# Binding a valine patch with an acidic edge

How does a small protein hold a surface that is greasy in one place and charged just beside it? Covering hydrocarbon is favorable, but taking water from a carboxylate or a backbone group costs energy unless a polar partner replaces it. That was the problem posed by our target, a heavy-metal-associated domain-containing protein from Pseudonocardia.

The target: MRTMESRPAFGIVRTELAVVGMNCTSCARHVETALVTLGDVTADVDIVSATAAVTHPATLPVADLVAAIEDAGYVVVGEGAGALGAALPEAG

The starting design, an 85-residue minibinder: SEELLEKIERYLYKIIRYYMSGEEPEVYDIDFNLSERIRRLVRKKLRKYKAVIKRIKKRKNPNGPKQIRALASYIAREVLKEENQ

The predicted pose of the binder on its target:
Amino acid sequence: MRTMESRPAFGIVRTELAVVGMNCTSCARHVETALVTLGDVTADVDIVSATAAVTHPATLPVADLVAAIEDAGYVVVGEGAGALGAALPEAG
Amino acid sequence: SEELLEKIERYLYKIIRYYMSGEEPEVYDIDFNLSERIRRLVRKKLRKYKAVIKRIKKRKNPNGPKQIRALASYIAREVLKEENQ
């Protein structure tokens, strides 16, 4: 029970990101493709709520998810539950 | 209102572009007709999203102008929500 001294590096985690700039029907697929290309990633991208729900290995840093989305031409403005209205700390 | 939102968006877009180019914002004295309260909220939001702005600048992505426009629109909506509270 208290033996969780470190989360397994092999764990699967779900990260929710607030993504702006997705203003077309193909934008969700573009973001999804950028994320999936990282390897061992799946994503559920919703243009209406402007979110990307990303399932990824715990060993893949959130900063790498952000970089992939922003290299594709979009902007990540928040992370996690209740991320709306919250700014990310410096991810770089 | 949408008219106010568009004014805030243009104001934010200009400021963020100046951060990206290294030019001084006061060089462009464009009539935005915005209250001091809104200008103060804009500055507060720009500080809040400083890390986001830095990431966009660092990448020098060809889609930079699109990213700046998207960020300006997002922040403007936050400013308007706080002004209406």

Every structure here was modelled and every binding outcome predicted from those models, with nothing measured.

At the start, the binder's second helix offered R55, which lay against target V66, formed a salt bridge with target E70 and hydrogen-bonded to the backbone of target V76. Binder R59 paired with target E70 and D71, and the following loop also reached those acids. In the binder's third helix, Q67 bonded to target backbone, while A70 and Y74 covered target V20.

I will label target residues as such; all others, and all mutations, belong to the binder. Each mutant was made from the running best, initially the starting design.

## The second helix and the acidic edge

With R55H, Y74L and E78I applied, predicted binding was greatly reduced. The mutant had no reliable placement on the target. Histidine lacks arginine's reach and dependable charge, and leucine offers less surface than the tyrosine that had covered target V20, V77 and L84, so either loss could have mattered.

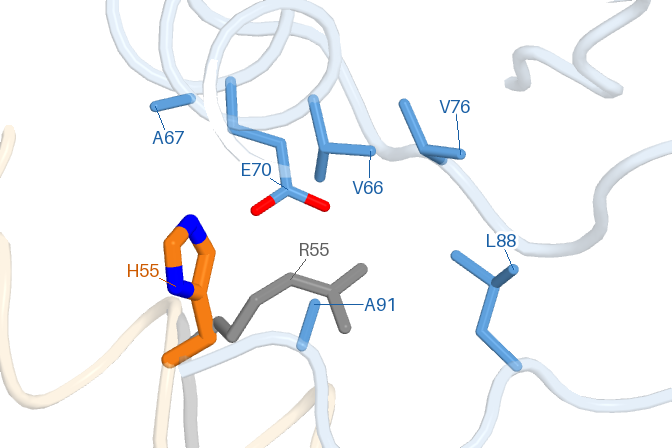
R55H laid onto the earlier pose near target V66, E70 and V76, with the old side chain gray, the new one orange and target residues blue. Dashes in these pictures mark polar contacts in a single prediction; a bond that most other predictions lack is treated as absent in the text.

When Y49F, A51H and R55Y were introduced, computed binding declined steeply, and no dependable pose emerged. Y49 had only grazed target V77 and A51 had no steady partner, so suspicion fell on position 55, where tyrosine could not supply a salt bridge.

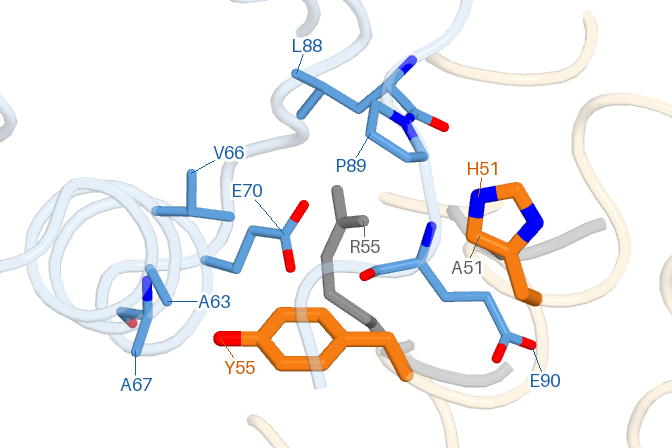
R55Y and A51H on the earlier pose, near target V66, E70 and L88.

Once Y49N, R55I and Q67M were made, the binder was expected to grip far more loosely. Q67 had hydrogen-bonded to the backbone of target E70 and Y74, which methionine's side chain could not reproduce. Losing that along with the arginine may explain why the model found no convincing complex.

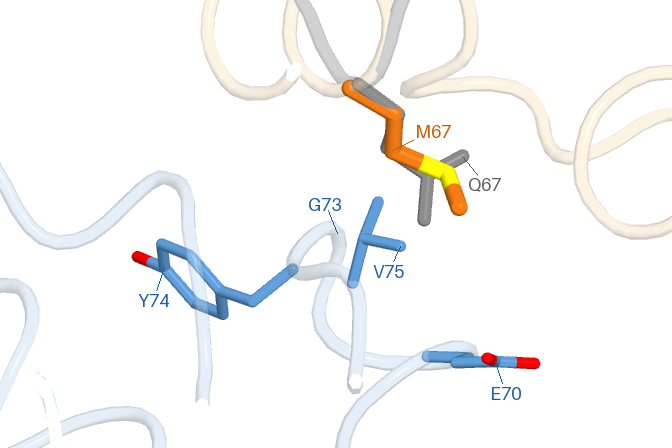
Q67M beside target E70, G73, Y74 and V75.

What R55I and R59F did, basically, was cut predicted binding sharply, leaving the pose uncertain. Both arginines had formed salt bridges, and their greasy replacements offered the carboxylates of target E70 and D71 nothing in exchange for water.

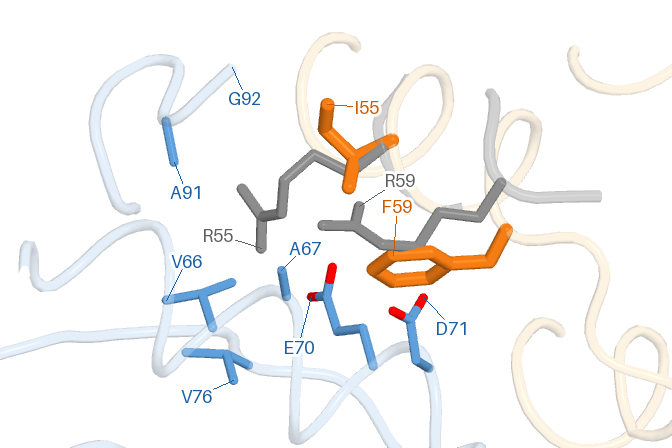
R55I and R59F on the earlier pose, facing target V66, E70 and D71.

The modelled interface for R55D and R59Q was likely much worse than that of the running best, and its geometry was unresolved. Polarity alone apparently did not suffice: glutamine carries no charge, and aspartate would repel target E70, the arginine's former partner.

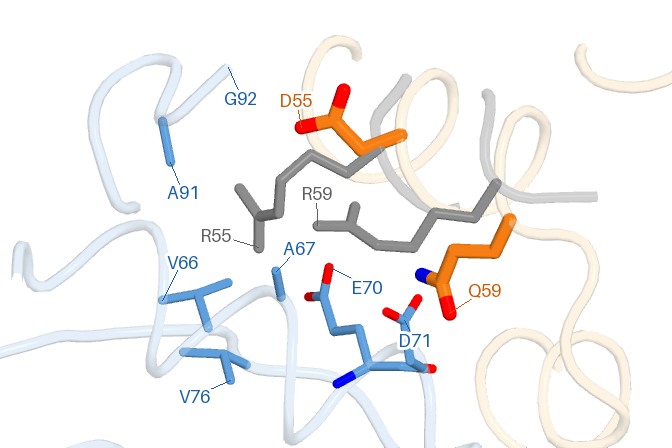
R55D and R59Q on the earlier pose, facing target E70 and D71.

The K54R, R55K and L71I mutant, modelled with the target, was seemingly a far weaker binder. Here we did have a pose to inspect. Position 54 still had no steady contact, and I71 brushed target V20 and V77 as leucine had. K55 kept the salt bridge to target E70 but lost the packing on target V66 and the backbone bond to target V76. This suggested that charge was only part of the job, since arginine's broad guanidinium can donate hydrogen bonds to well-separated partners.

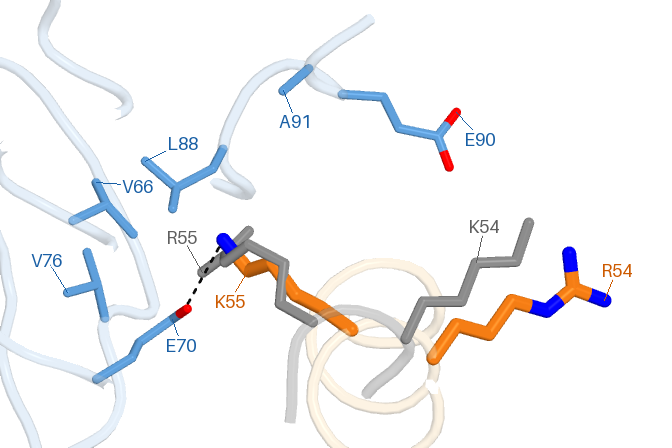
R55K and K54R near target V66, E70, V76 and E90.

With R55Y and N61L applied, predicted binding fell heavily and the binder could not be placed with confidence. Besides losing the arginine, it had traded the amide that bonded to the backbone of target E70 and D71 for plain hydrocarbon.

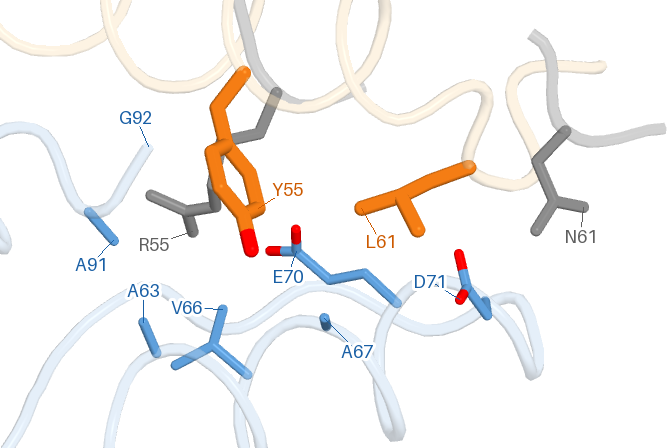
R55Y and N61L on the earlier pose, near target V66, E70 and D71.

## The loop and its flanking helices

When A51E, L71W and Y74W were introduced, computed binding declined severely. L71 and Y74 had both faced target V20 and V77. Two tryptophans may have been too bulky there, although without a trustworthy pose, crowding remained a guess.

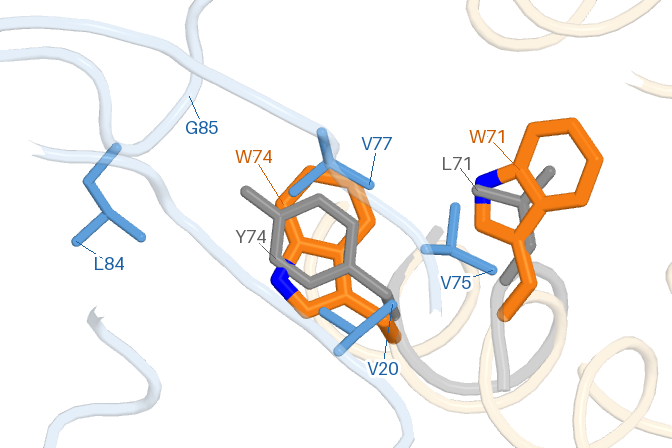
L71W and Y74W on the earlier pose, over target V20, V75 and V77.

Once R59I, N63K and E78N were made, the binder was expected to grip about as tightly as the running best. I59 lay against target E70 without the former salt bridges, and N61 lost its bond to that residue's backbone. K63 touched target A72 as well as G73, perhaps compensating. So R59 appeared replaceable, at least in this company, but the mutant was not kept.

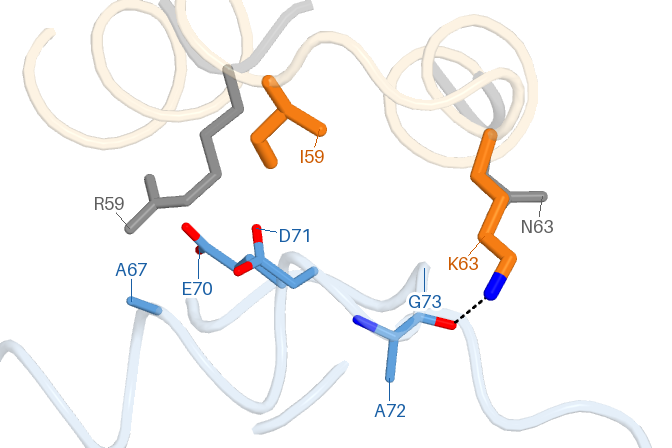
R59I and N63K along target E70, D71, A72 and G73.

What R55I and E78S did was reduce predicted binding drastically, with no credible pose. E78 had no lasting contact, so the likelier cause was isoleucine's inability to replace the arginine's polar bonds to target E70 and V76.

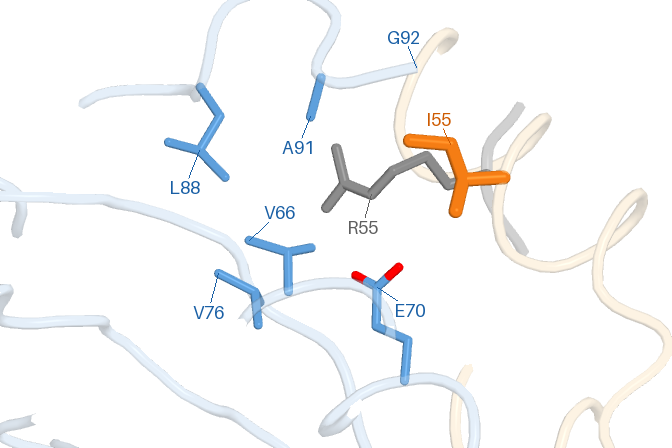
R55I on the earlier pose, beside target V66, E70 and V76.

The modelled interface for N61S, A72S and R77F was likely better than that of the running best. The contacts did not explain why: S61 gave up the asparagine's bonds to the backbone of target E70 and D71, and positions 72 and 77 had no steady partner before or after. All three mutations were carried forward.

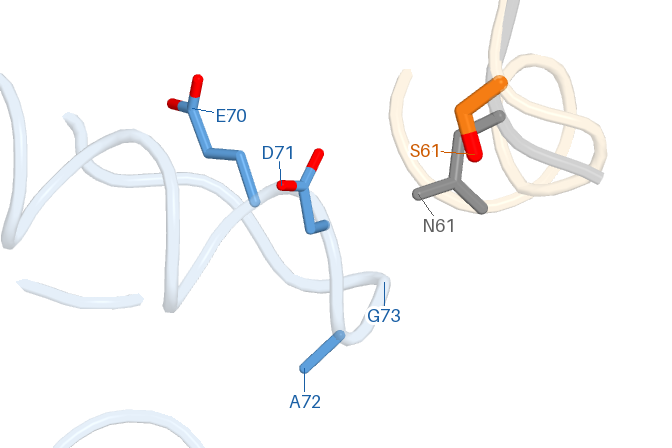
N61S near target E70, D71, A72 and G73.

The A51S, R55L and I56S mutant looked far weaker in the model than this new running best, and had no settled placement. Leucine could not form the arginine's polar bonds, while serine removed most of the hydrocarbon that had rested on target V75.

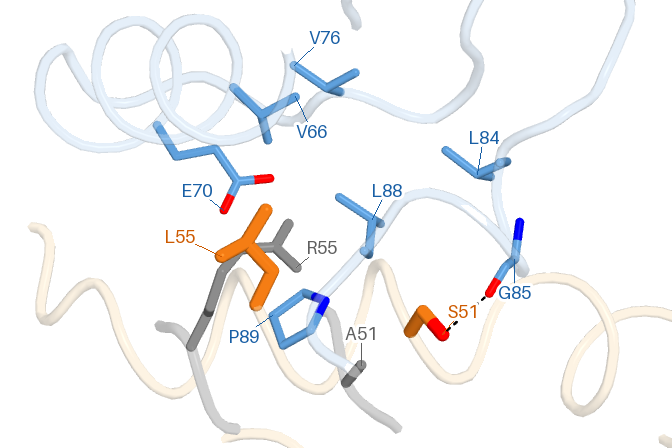
R55L and A51S near target V66, E70, V76 and L88.

With A51R, I56R and A70K applied, predicted binding dropped a long way, and the pose was doubtful. I56 and A70 had touched target V75 and V20, respectively. Long, charged side chains presumably suited those valines poorly, however well positive charge matched the acids nearby.

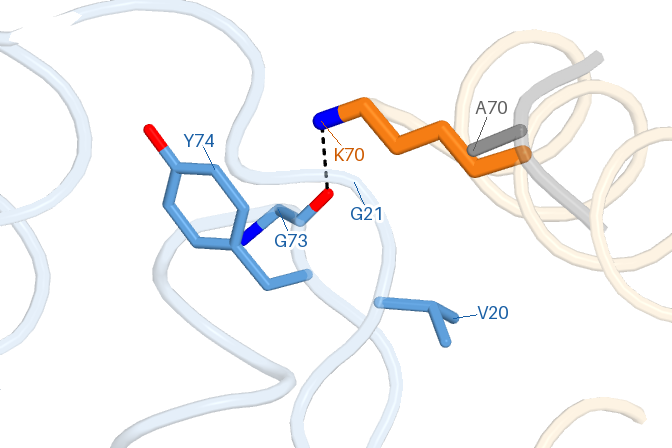
A70K beside target V20, G21, G73 and Y74.

When R55G and R59Q were introduced, computed binding declined sharply, leaving no clear pose. Glycine had no side chain to reach target V66, E70 or V76 and may have loosened the helix, while glutamine could not keep the salt bridge to target D71.

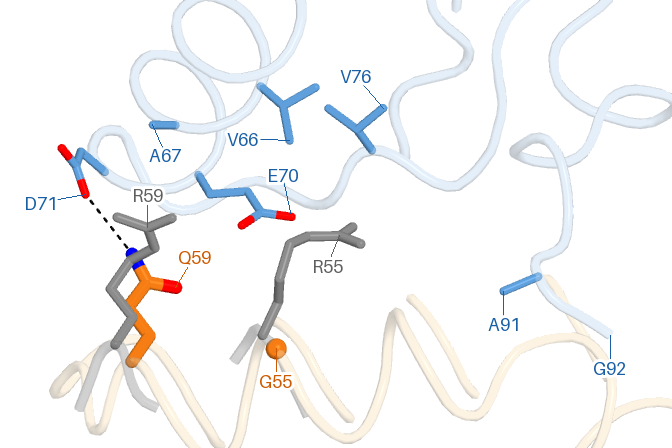
R55G and R59Q opposite target V66, E70 and D71.

## The target's strands and exposed backbone

Once R59A, Q67N and L71S were made, the binder was expected to hold far more loosely. All three side chains became shorter, putting at risk the salt bridge to target D71, the backbone bonds to target E70 and Y74, and light contact with target V20 and V77. With no reliable complex, the blame could not be divided.

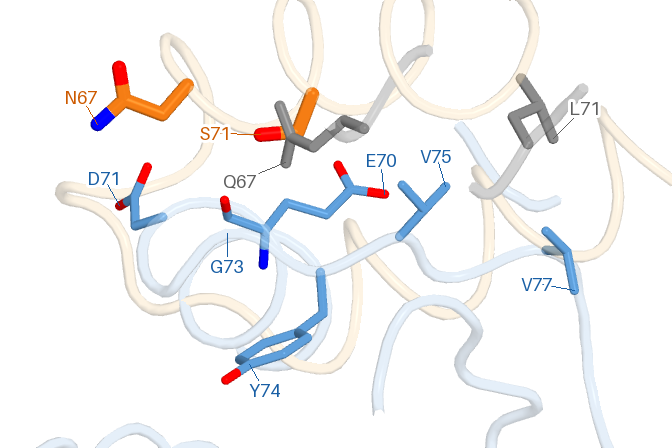
Q67N and L71S on the earlier pose, near target E70, Y74, V75 and V77.

What A51V, I56L and Y74F did was boost predicted binding. The binder shifted, and L56 met target E70 while keeping the contact with target V75. F74 covered target V20 and V77 as tyrosine had, suggesting that the hydroxyl was dispensable, and V51 made no steady contact. Better nonpolar fit was plausible, though no single mutation could claim it. This mutant became the running best.

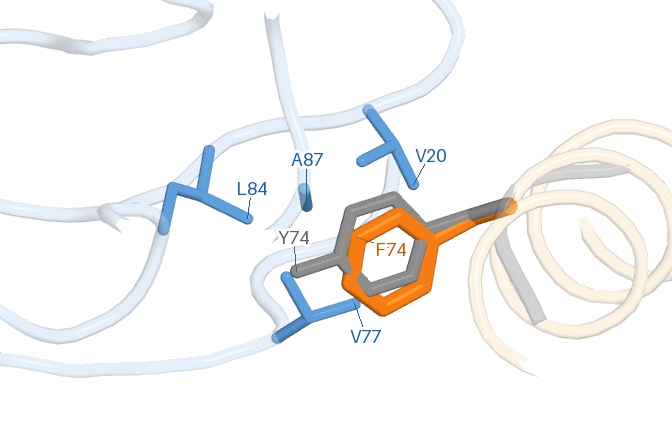
Y74F near target V20, V77 and L84, with the old binder laid onto the new pose.

The modelled interface for V52R, R59M and F77I was likely much worse. V52 had rested on target V77; in a shifted pose, R52 instead bonded to the backbone of target V76 and paired with target E79. M59 touched target E70, but the salt bridge to target D71 was gone. The new polar contacts apparently did not repay what was lost.

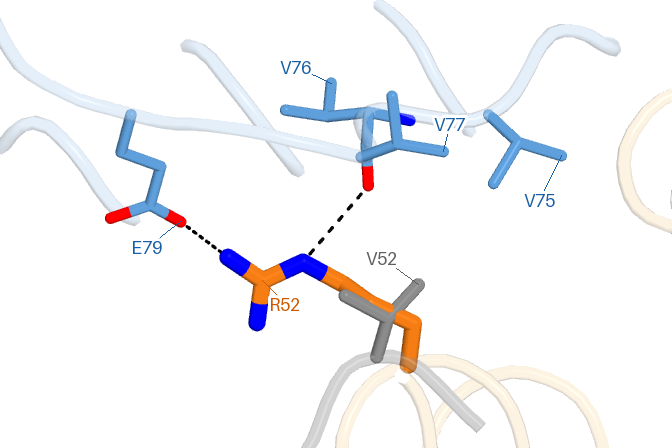
V52R beside target V75, V76, V77 and E79.

The Q67N and E83F mutant, modelled with the target, was seemingly a stronger binder. N67 kept the backbone bonds to target E70 and Y74 and added a bond to the backbone of target G73, while letting go of target V75. R59 left target A67, but the loop engaged further: S61 bonded to the backbone of target E70, P62 met target D71, and N63 met target A72.

Perhaps the shorter amide let the loop settle closer, though F83, despite having no steady contact, could have contributed. Q67N had also appeared in a much poorer mutant, so its companions or background probably mattered. Both mutations were kept.

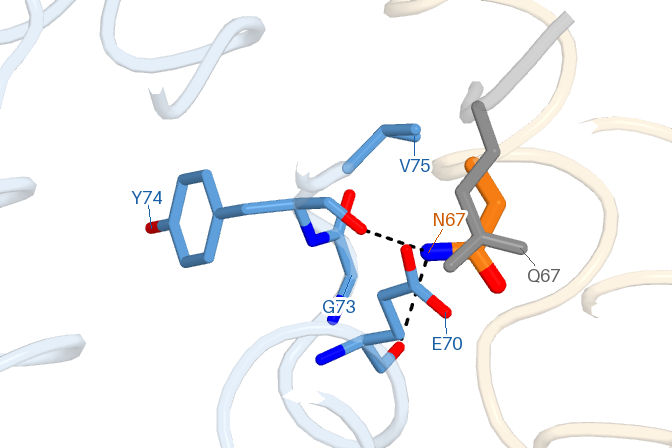
Q67N among target E70, G73, Y74 and V75.

With R55Y, L56M and S61F applied, predicted binding was greatly reduced, and no firm pose remained. The arginine was gone again, the leucine against target E70 and V75 had been replaced, and a bulky ring stood where serine had approached the target's backbone. Any of these could have hurt.

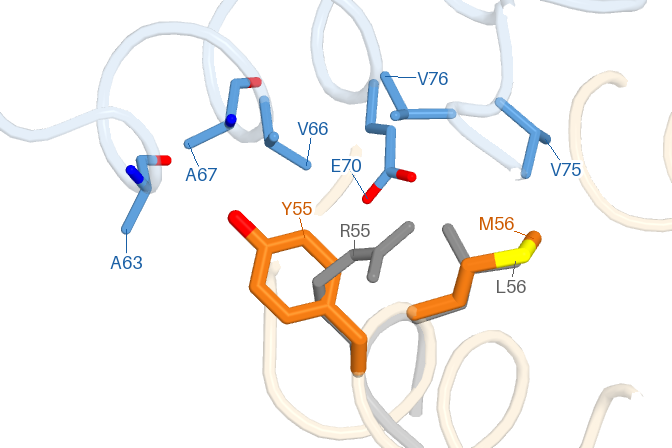
R55Y and L56M on the earlier pose, near target V66, E70 and V75.

## The whole interface

The best design overall carried A51V, I56L, N61S, Q67N, A72S, Y74F, R77F and E83F. It was predicted to bind far better than the start, with a confidently modelled interface.

Its sequence: SEELLEKIERYLYKIIRYYMSGEEPEVYDIDFNLSERIRRLVRKKLRKYKVVIKRLKKRKSPNGPKNIRALSSFIAFEVLKEFNQ

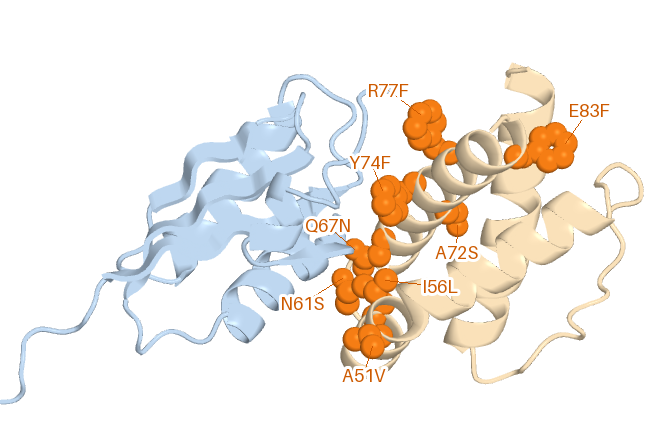
The final complex, with the target pale blue, the binder pale orange and side chains that differ from the start as orange spheres.

So what did this target want? Most consistently, the predictions favored arginine at binder position 55, linking target V66, E70 and V76. Every mutant that replaced it fared far worse, even with lysine, although each also carried other mutations. R59 supplied a salt bridge to target D71 but seemed more negotiable.

Along the target's exposed backbone, the predictions favored compact hydrogen-bonding side chains: asparagine at 67, supported by S61 and N63, with K66 also bonding to target Y74. Over the target's valines, they favored moderately sized nonpolar groups, with L56 and L71 on target V75 and F74 on target V20 and V77.

They disfavored combinations that put charge at binder positions 52, 56 or 70, placed tryptophans at both 71 and 74, or shortened 59, 67 and 71 together. The preferred binder answered acid with arginine, backbone with small polar groups, and valine with hydrocarbon that fitted.